Client: The target is a VapC9 PIN-like domain-containing protein, or possibly one domain of it: MKIILDTNFLMGVSQFNLDVFLELKGHDLRTVNGVIRELKKHAEGNGKKAQAAKFALKLVKSKGLKVLYSKEKDTDEAIVEYAKKGYAVATQDRLLRTNSKKLGATVIYIRQKRYLVVE

The starting design is a 72-residue minibinder: QTIIMTIPEEDLDGSPASRRRIRAWEREFIAEARRLGLSPAAIARARRRIDRILDEERGRPYAVVRISAADV

The two are predicted to dock like this:
Amino acid sequence: MKIILDTNFLMGVSQFNLDVFLELKGHDLRTVNGVIRELKKHAEGNGKKAQAAKFALKLVKSKGLKVLYSKEKDTDEAIVEYAKKGYAVATQDRLLRTNSKKLGATVIYIRQKRYLVVE
Amino acid sequence: QTIIMTIPEEDLDGSPASRRRIRAWEREFIAEARRLGLSPAAIARARRRIDRILDEERGRPYAVVRISAADV
């Protein structure tokens, strides 16, 4: 299954002590350029959110995560573009989950800071 | 449909406190599996998997519990 990981989902790795790459092993994990842009912006801030973003950027590099390109300036619209092409969407954003499900995409999210739901 | 839970290393130490946390996580995990309509047989297998983790898998770097509709 081809899966696009959004910003808040990738940051969940360190925020919740979850190895999402292990939990989703065997799938084709990717992200989009807008997510990288958002992670870099978060990494410029302070506190645990910035630390989670820095860690997520290191994971993208160390895991060799493919970064898909979209001209959409809005990251959610970029993710929807790929969801229309049959990508699953991994996101914590309730609106993006709902919109992706309306397109017939599989959605993946973290519940209770502990487990993944794939629906 | 699928749900996946990872038990981290710090909770695989065999202590009563870790057992209580894992059982609390198990309760929420099973409730979600039922909400998703996953089969009682698949849920029972996951519960047995958690029992093995608590009893037999001390010192592992993590443990993964998965329930899927494909597991029926």
């Amino acid at each position: 299954m081809k899966i696009i990981l959004d910003t808040n989902f990738l940051m969940g790795v360190s925020q919740f002590n979850l190895d999402v790459f292990l939990e989703l092993k065997g799938h084709d994990l990717r992200t989009v350029n807008g997510v990288i842009r958002e992670l870099k912006k978060h990494a410029e801030g302070n506190g645990k959110k910035a630390q989670a973003a820095k860690f997520a950027l290191k994971l993208v590099k160390s895991k060799g995560l493919k970064v898909l390109y979209s001209k959409e300036k809005d990251t959610d619209e970029a993710i929807v573009e790929y969801a229309k092409k049959g990508y699953a969407v991994a996101t914590q954003d309730r609106l993006l989950r709902t919109n992706s499900k309306k397109l017939g995409a599989t959605v993946i999210y973290i519940r209770q800071k502990r487990y993944l739901v794939v629906e | 449909q699928t749900i996946i839970m990872t038990i981290p290393e710090e909770d695989l130490d065999g202590s009563p406190a870790s057992r209580r946390r894992i059982r609390a996580w198990e309760r929420e995990f099973i409730a979600e599996a039922r909400r998703l309509g996953l089969s009682p047989a698949a849920i029972a297998r996951a519960r047995r998997r958690i029992d093995r983790i608590l009893d037999e898998e001390r010192g592992r770097p993590y443990a993964v519990v998965r329930i899927s509709a494909a597991d029926v």

Where is the site?

Consultant: It spans the target's strand residues Y109, R111 and R114 through E119, helix residues L22 and E23, and loop residues N17 and Q112. All structures and binding effects here are computed, not measured.

Client: What does T6→L do, in the binder's first strand?

Consultant: The starting design has no reliable placement on the target, so T6 has no known partners. Leucine is predicted to destabilize the complex. The placement stays uncertain, leaving no contacts to explain why.

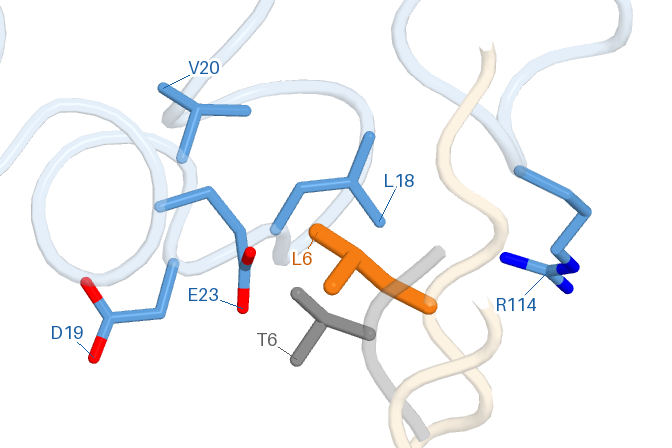
T6→L near target L18, D19, V20, E23 and R114, with the old side chain gray, the new one orange and target residues blue. Throughout, dashed lines are the polar contacts of just the one model drawn; some don't hold up in repeat predictions, and the text doesn't count them.

Client: And E32→P, in the first helix?

Consultant: E32's partners are also unknown. This edit is predicted to destabilize the complex, again without a dependable pose. Proline lacks a backbone NH and may disrupt the helix.

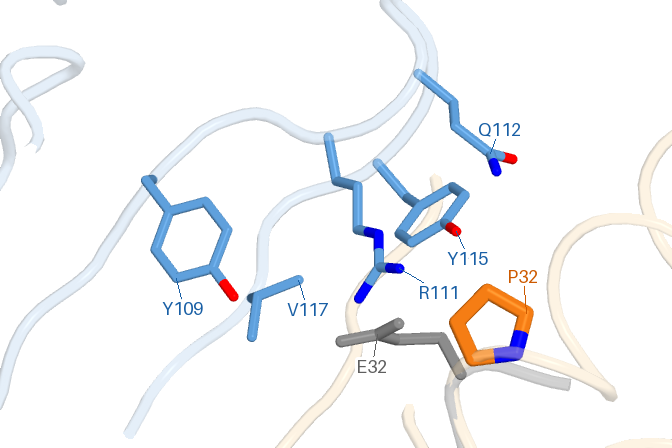
E32→P near target Y109, R111, Q112, Y115 and V117.

Client: What about W25→E, in the same helix?

Consultant: I can't assign W25 any contacts here. The prediction is that glutamate destabilizes the complex. Docking remains unresolved, though losing a large ring could cost packing.

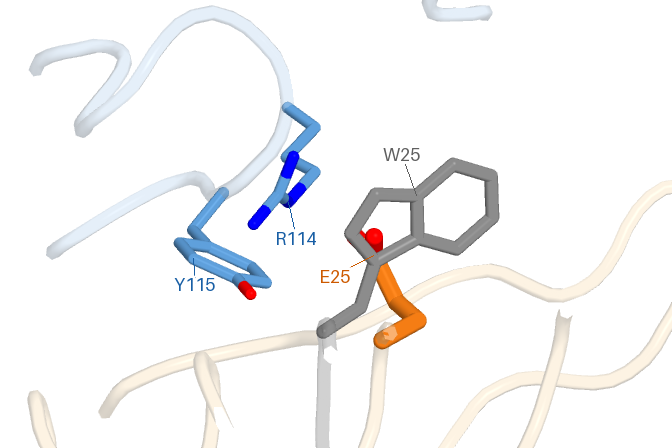
W25→E near target R114 and Y115.

Client: How does I3→V fare, in the first strand?

Consultant: I3 has no established contacts, and valine leaves predicted stability about the same. No clear pose emerges, so this similar, smaller side chain tells us little.

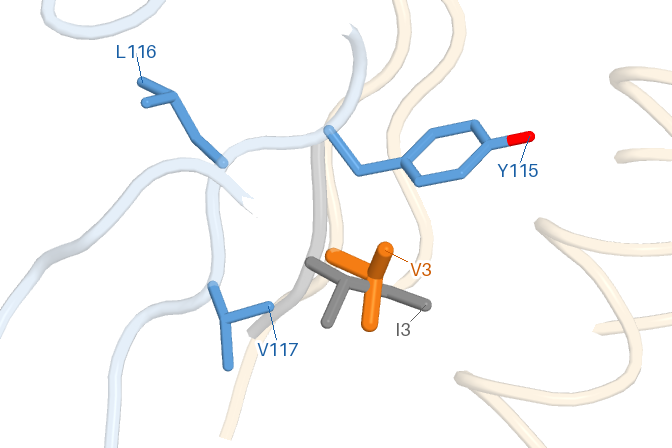
I3→V near target Y115, L116 and V117.

Client: Suppose we take W25→R.

Consultant: From the same unplaced tryptophan, arginine is predicted to destabilize the complex. The pose is still uncertain, but since both charges fare poorly, the ring itself may matter.

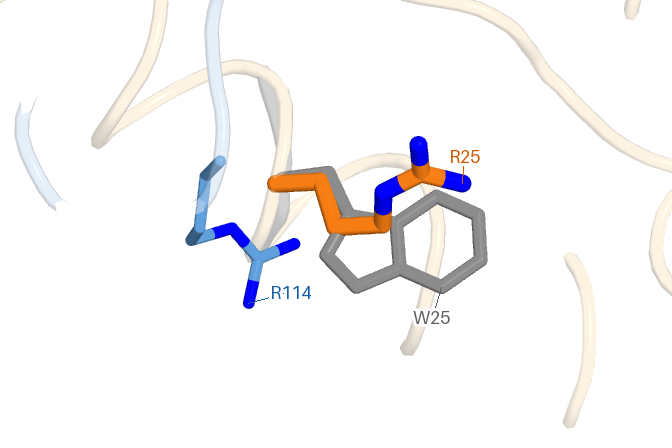
W25→R near target R114, with the old binder laid onto the new pose.

Client: And T2→E, in the first strand?

Consultant: T2 has no known partners either. Glutamate is predicted to stabilize the complex, and this variant becomes the working design. A credible pose appears, with E2 packing against target V118 and sharing a backbone-to-backbone hydrogen bond with it. That suggests strand pairing, though it doesn't explain the preference for glutamate, since threonine has the same backbone.

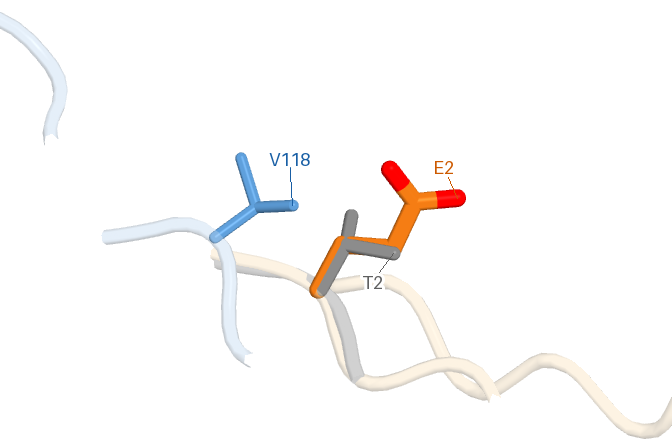
T2→E near target V118.

Client: What follows from E28→L, in the first helix?

Consultant: E28 only grazes target Q112 and Y115. With leucine, predicted stability is essentially unchanged, so E28 stays. L28 rests on Y115, binder I4 gains packing on target L116, and binder W25 and F29 gain backbone hydrogen bonds to Y115. However, binder E32 loses its packing on that ring, so gains and losses may cancel.

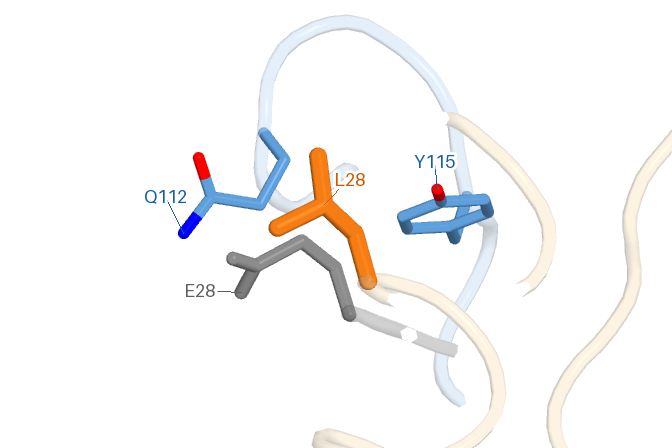
E28→L near target Q112 and Y115.

Client: What about E32→R?

Consultant: E32 now forms a salt bridge with target R111 and lies against Y115 and V117. Arginine is predicted to destabilize the complex greatly. The binder loses its defined pose, probably because an attraction to R111 becomes a repulsion.

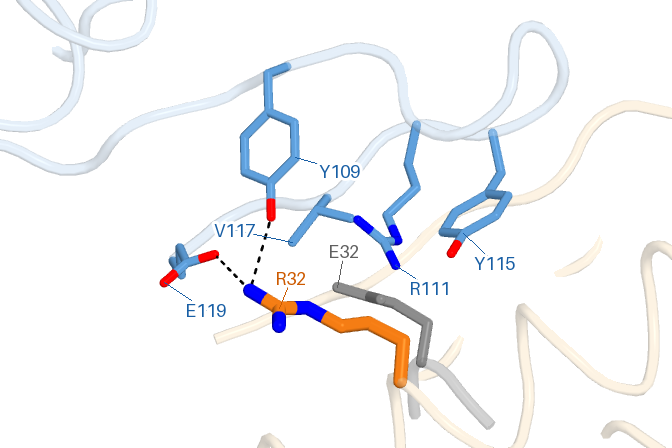
E32→R near target Y109, R111, Y115, V117 and E119.

Client: And R35→A, a turn further along?

Consultant: R35 makes no consistent contact with the target in the working design. Alanine is predicted to destabilize the complex severely, and no reliable pose remains. The contacts don't explain this; arginine might support the helix or contribute longer-range attraction.

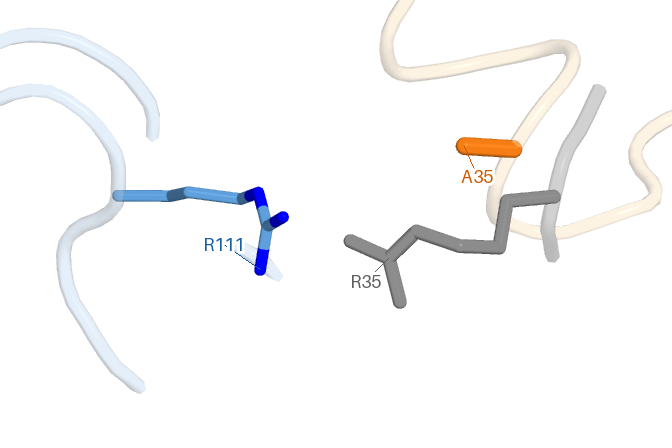
R35→A near target R111.

Client: How about I4→L, in the first strand?

Consultant: I4 packs against target E23 and hydrogen-bonds, backbone to backbone, with L116. The swap is predicted to destabilize the complex, and the placement becomes uncertain. Isoleucine branches next to the backbone, which favors strands, so leucine may hold the pairing less well.

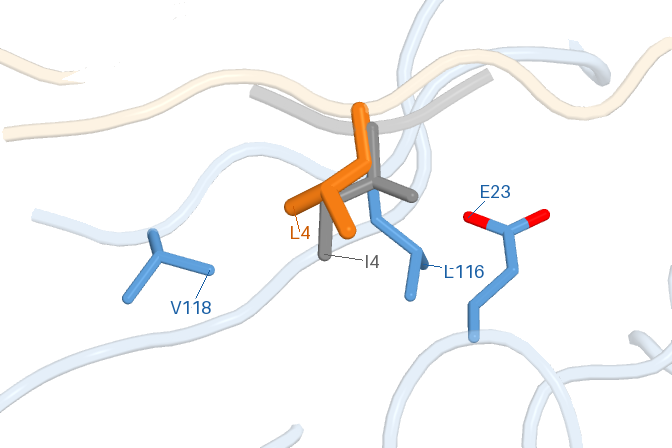
I4→L near target E23, L116 and V118.

Client: What does E32→D do?

Consultant: E32 has its salt bridge to target R111 and its packing on Y115 and V117. Aspartate is predicted to stabilize the complex substantially and joins E2 in the working design. D32 keeps the bridge and the Y115 packing, leaves V117, and adds a hydrogen bond to Y115. Binder P8 and E28 gain packing on target R114 and Q112 respectively, while binder V64 leaves target L22. The shorter side chain probably positions its carboxylate to serve both R111 and Y115.

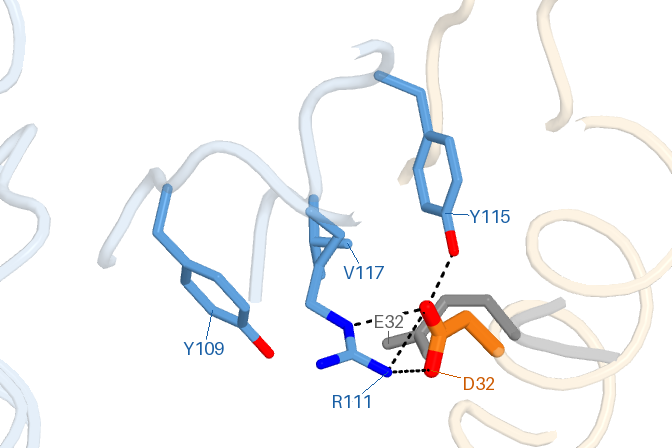
E32→D near target Y109, R111, Y115 and V117.

Client: And E28→R?

Consultant: E28 now sits against target Q112 and Y115, with a backbone hydrogen bond to Y115. Arginine is predicted to destabilize the complex, so it isn't kept. R28 retains those contacts and adds a hydrogen bond to Q112, but binder P8 comes off target R114. Positive charge may be unwelcome near R111 and R114, despite the extra bond.

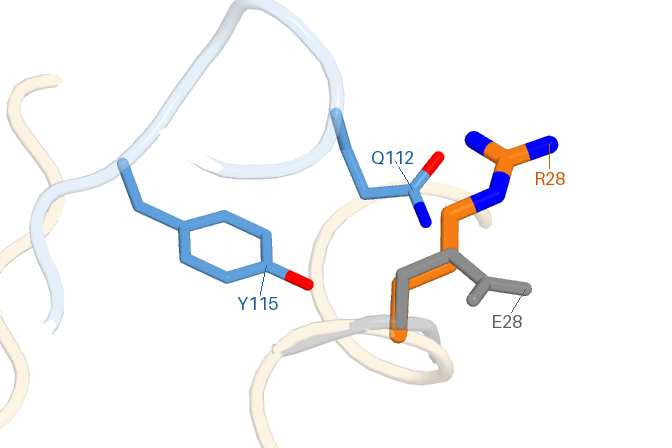
E28→R near target Q112 and Y115.

Client: What about E28→Y?

Consultant: Starting from those same contacts with target Q112 and Y115, tyrosine is predicted to stabilize the complex, and it enters the working design. Y28 keeps the same partners and backbone bond, so the contacts alone don't explain the gain. A flat ring may cover this patch better than glutamate, arginine or leucine, although leucine's result comes from an earlier design.

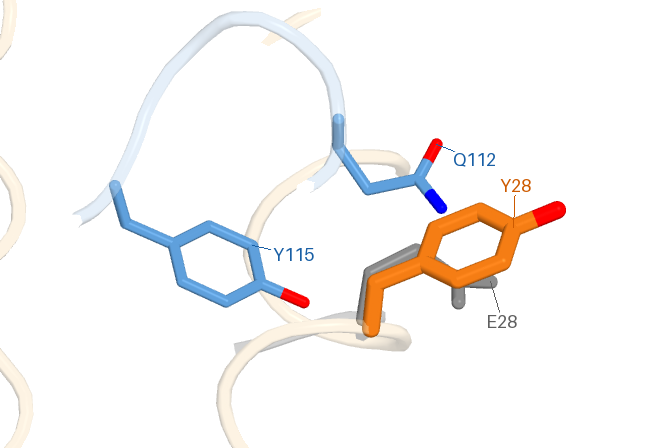
E28→Y near target Q112 and Y115.

Client: How does W25→Q turn out?

Consultant: W25 lies against target R114. Here the edit is predicted to destabilize the complex markedly. Q25 still touches R114, but binder T6 loses its backbone hydrogen bond to that residue and P8 loses its packing there. The broad ring may hold R114 where the binder's strand can reach it, which also fits the glutamate and arginine results.

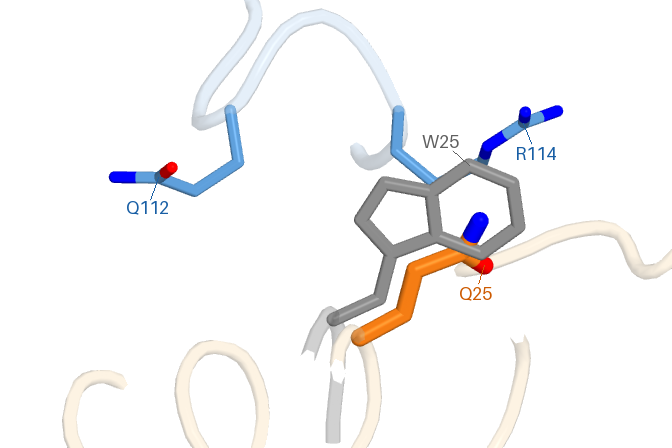
W25→Q near target Q112 and R114.

Client: And I3→F?

Consultant: I3 nestles against target Y115 and V117. Phenylalanine is predicted to destabilize the complex sharply. F3 keeps both partners, but binder L36 loses V117, and binder R35 loses the hydrogen bond to target Y109 and salt bridge to E119 that it has by now. The bulky ring probably pushes the helix away, a problem the smaller valine would avoid.

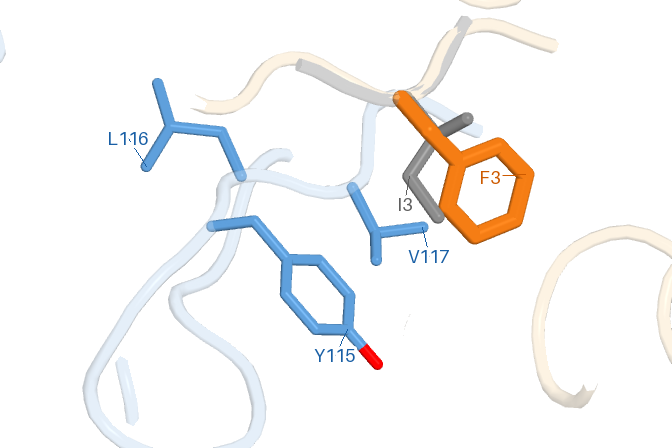
I3→F near target Y115, L116 and V117.

Client: What happens with D32→N?

Consultant: D32 pairs with target R111 and both touches and hydrogen-bonds to Y115. Asparagine is predicted to destabilize the complex heavily, leaving no trustworthy pose. It is nearly the same size but neutral, so the charge seems essential, in keeping with the arginine result.

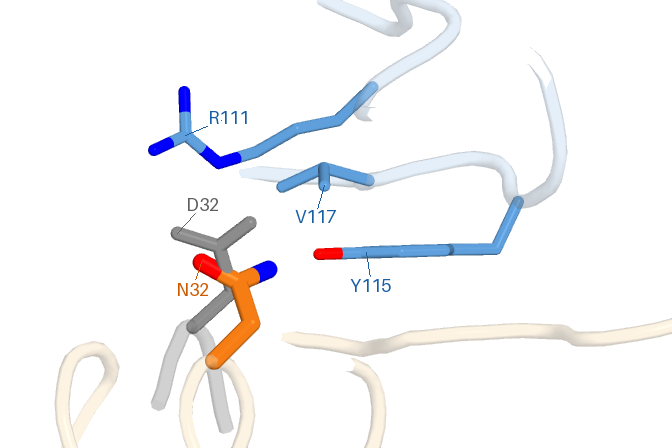
D32→N near target R111, Y115 and V117.

Client: Which design comes out best overall?

Consultant: The one carrying T2→E, E32→D and E28→Y. It has a confidently modelled interface and is predicted to form a far more stable complex than the start.

Its sequence is: QEIIMTIPEEDLDGSPASRRRIRAWERYFIADARRLGLSPAAIARARRRIDRILDEERGRPYAVVRISAADV

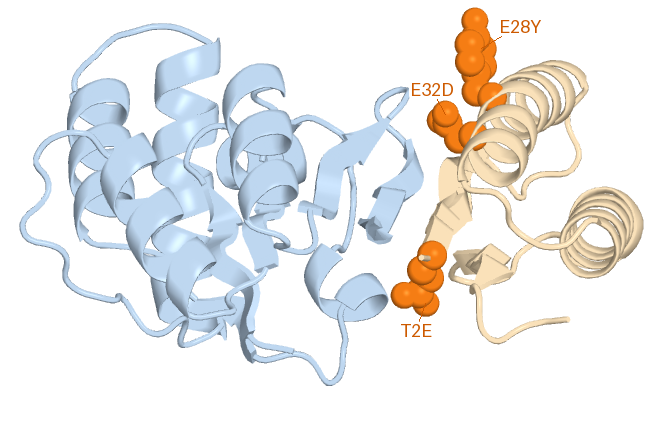
The whole final complex, with the target pale blue, the binder pale orange and side chains that differ from the start as orange spheres.

Client: So what does this target want from a binder?

Consultant: The predictions favor a strand paired with target L116 and V118, with glutamate at binder position 2, isoleucine at 4 and a compact hydrophobic residue at 3. Binder T6 extends the interface by hydrogen-bonding to target E23 and R114.

Alongside it, they favor a helix with tryptophan at 25 against target R114, tyrosine at 28 over Q112 and Y115, a short acid at 32 for R111 and Y115, and arginine at 35 reaching Y109 and E119.

They disfavor a bulky ring at 3, leucine at 4 or 6, charged or amide replacements at 25, arginine at 28, loss of the negative charge at 32 and alanine at 35. The evidence against leucine at 6 is weaker, since it comes without a reliable pose.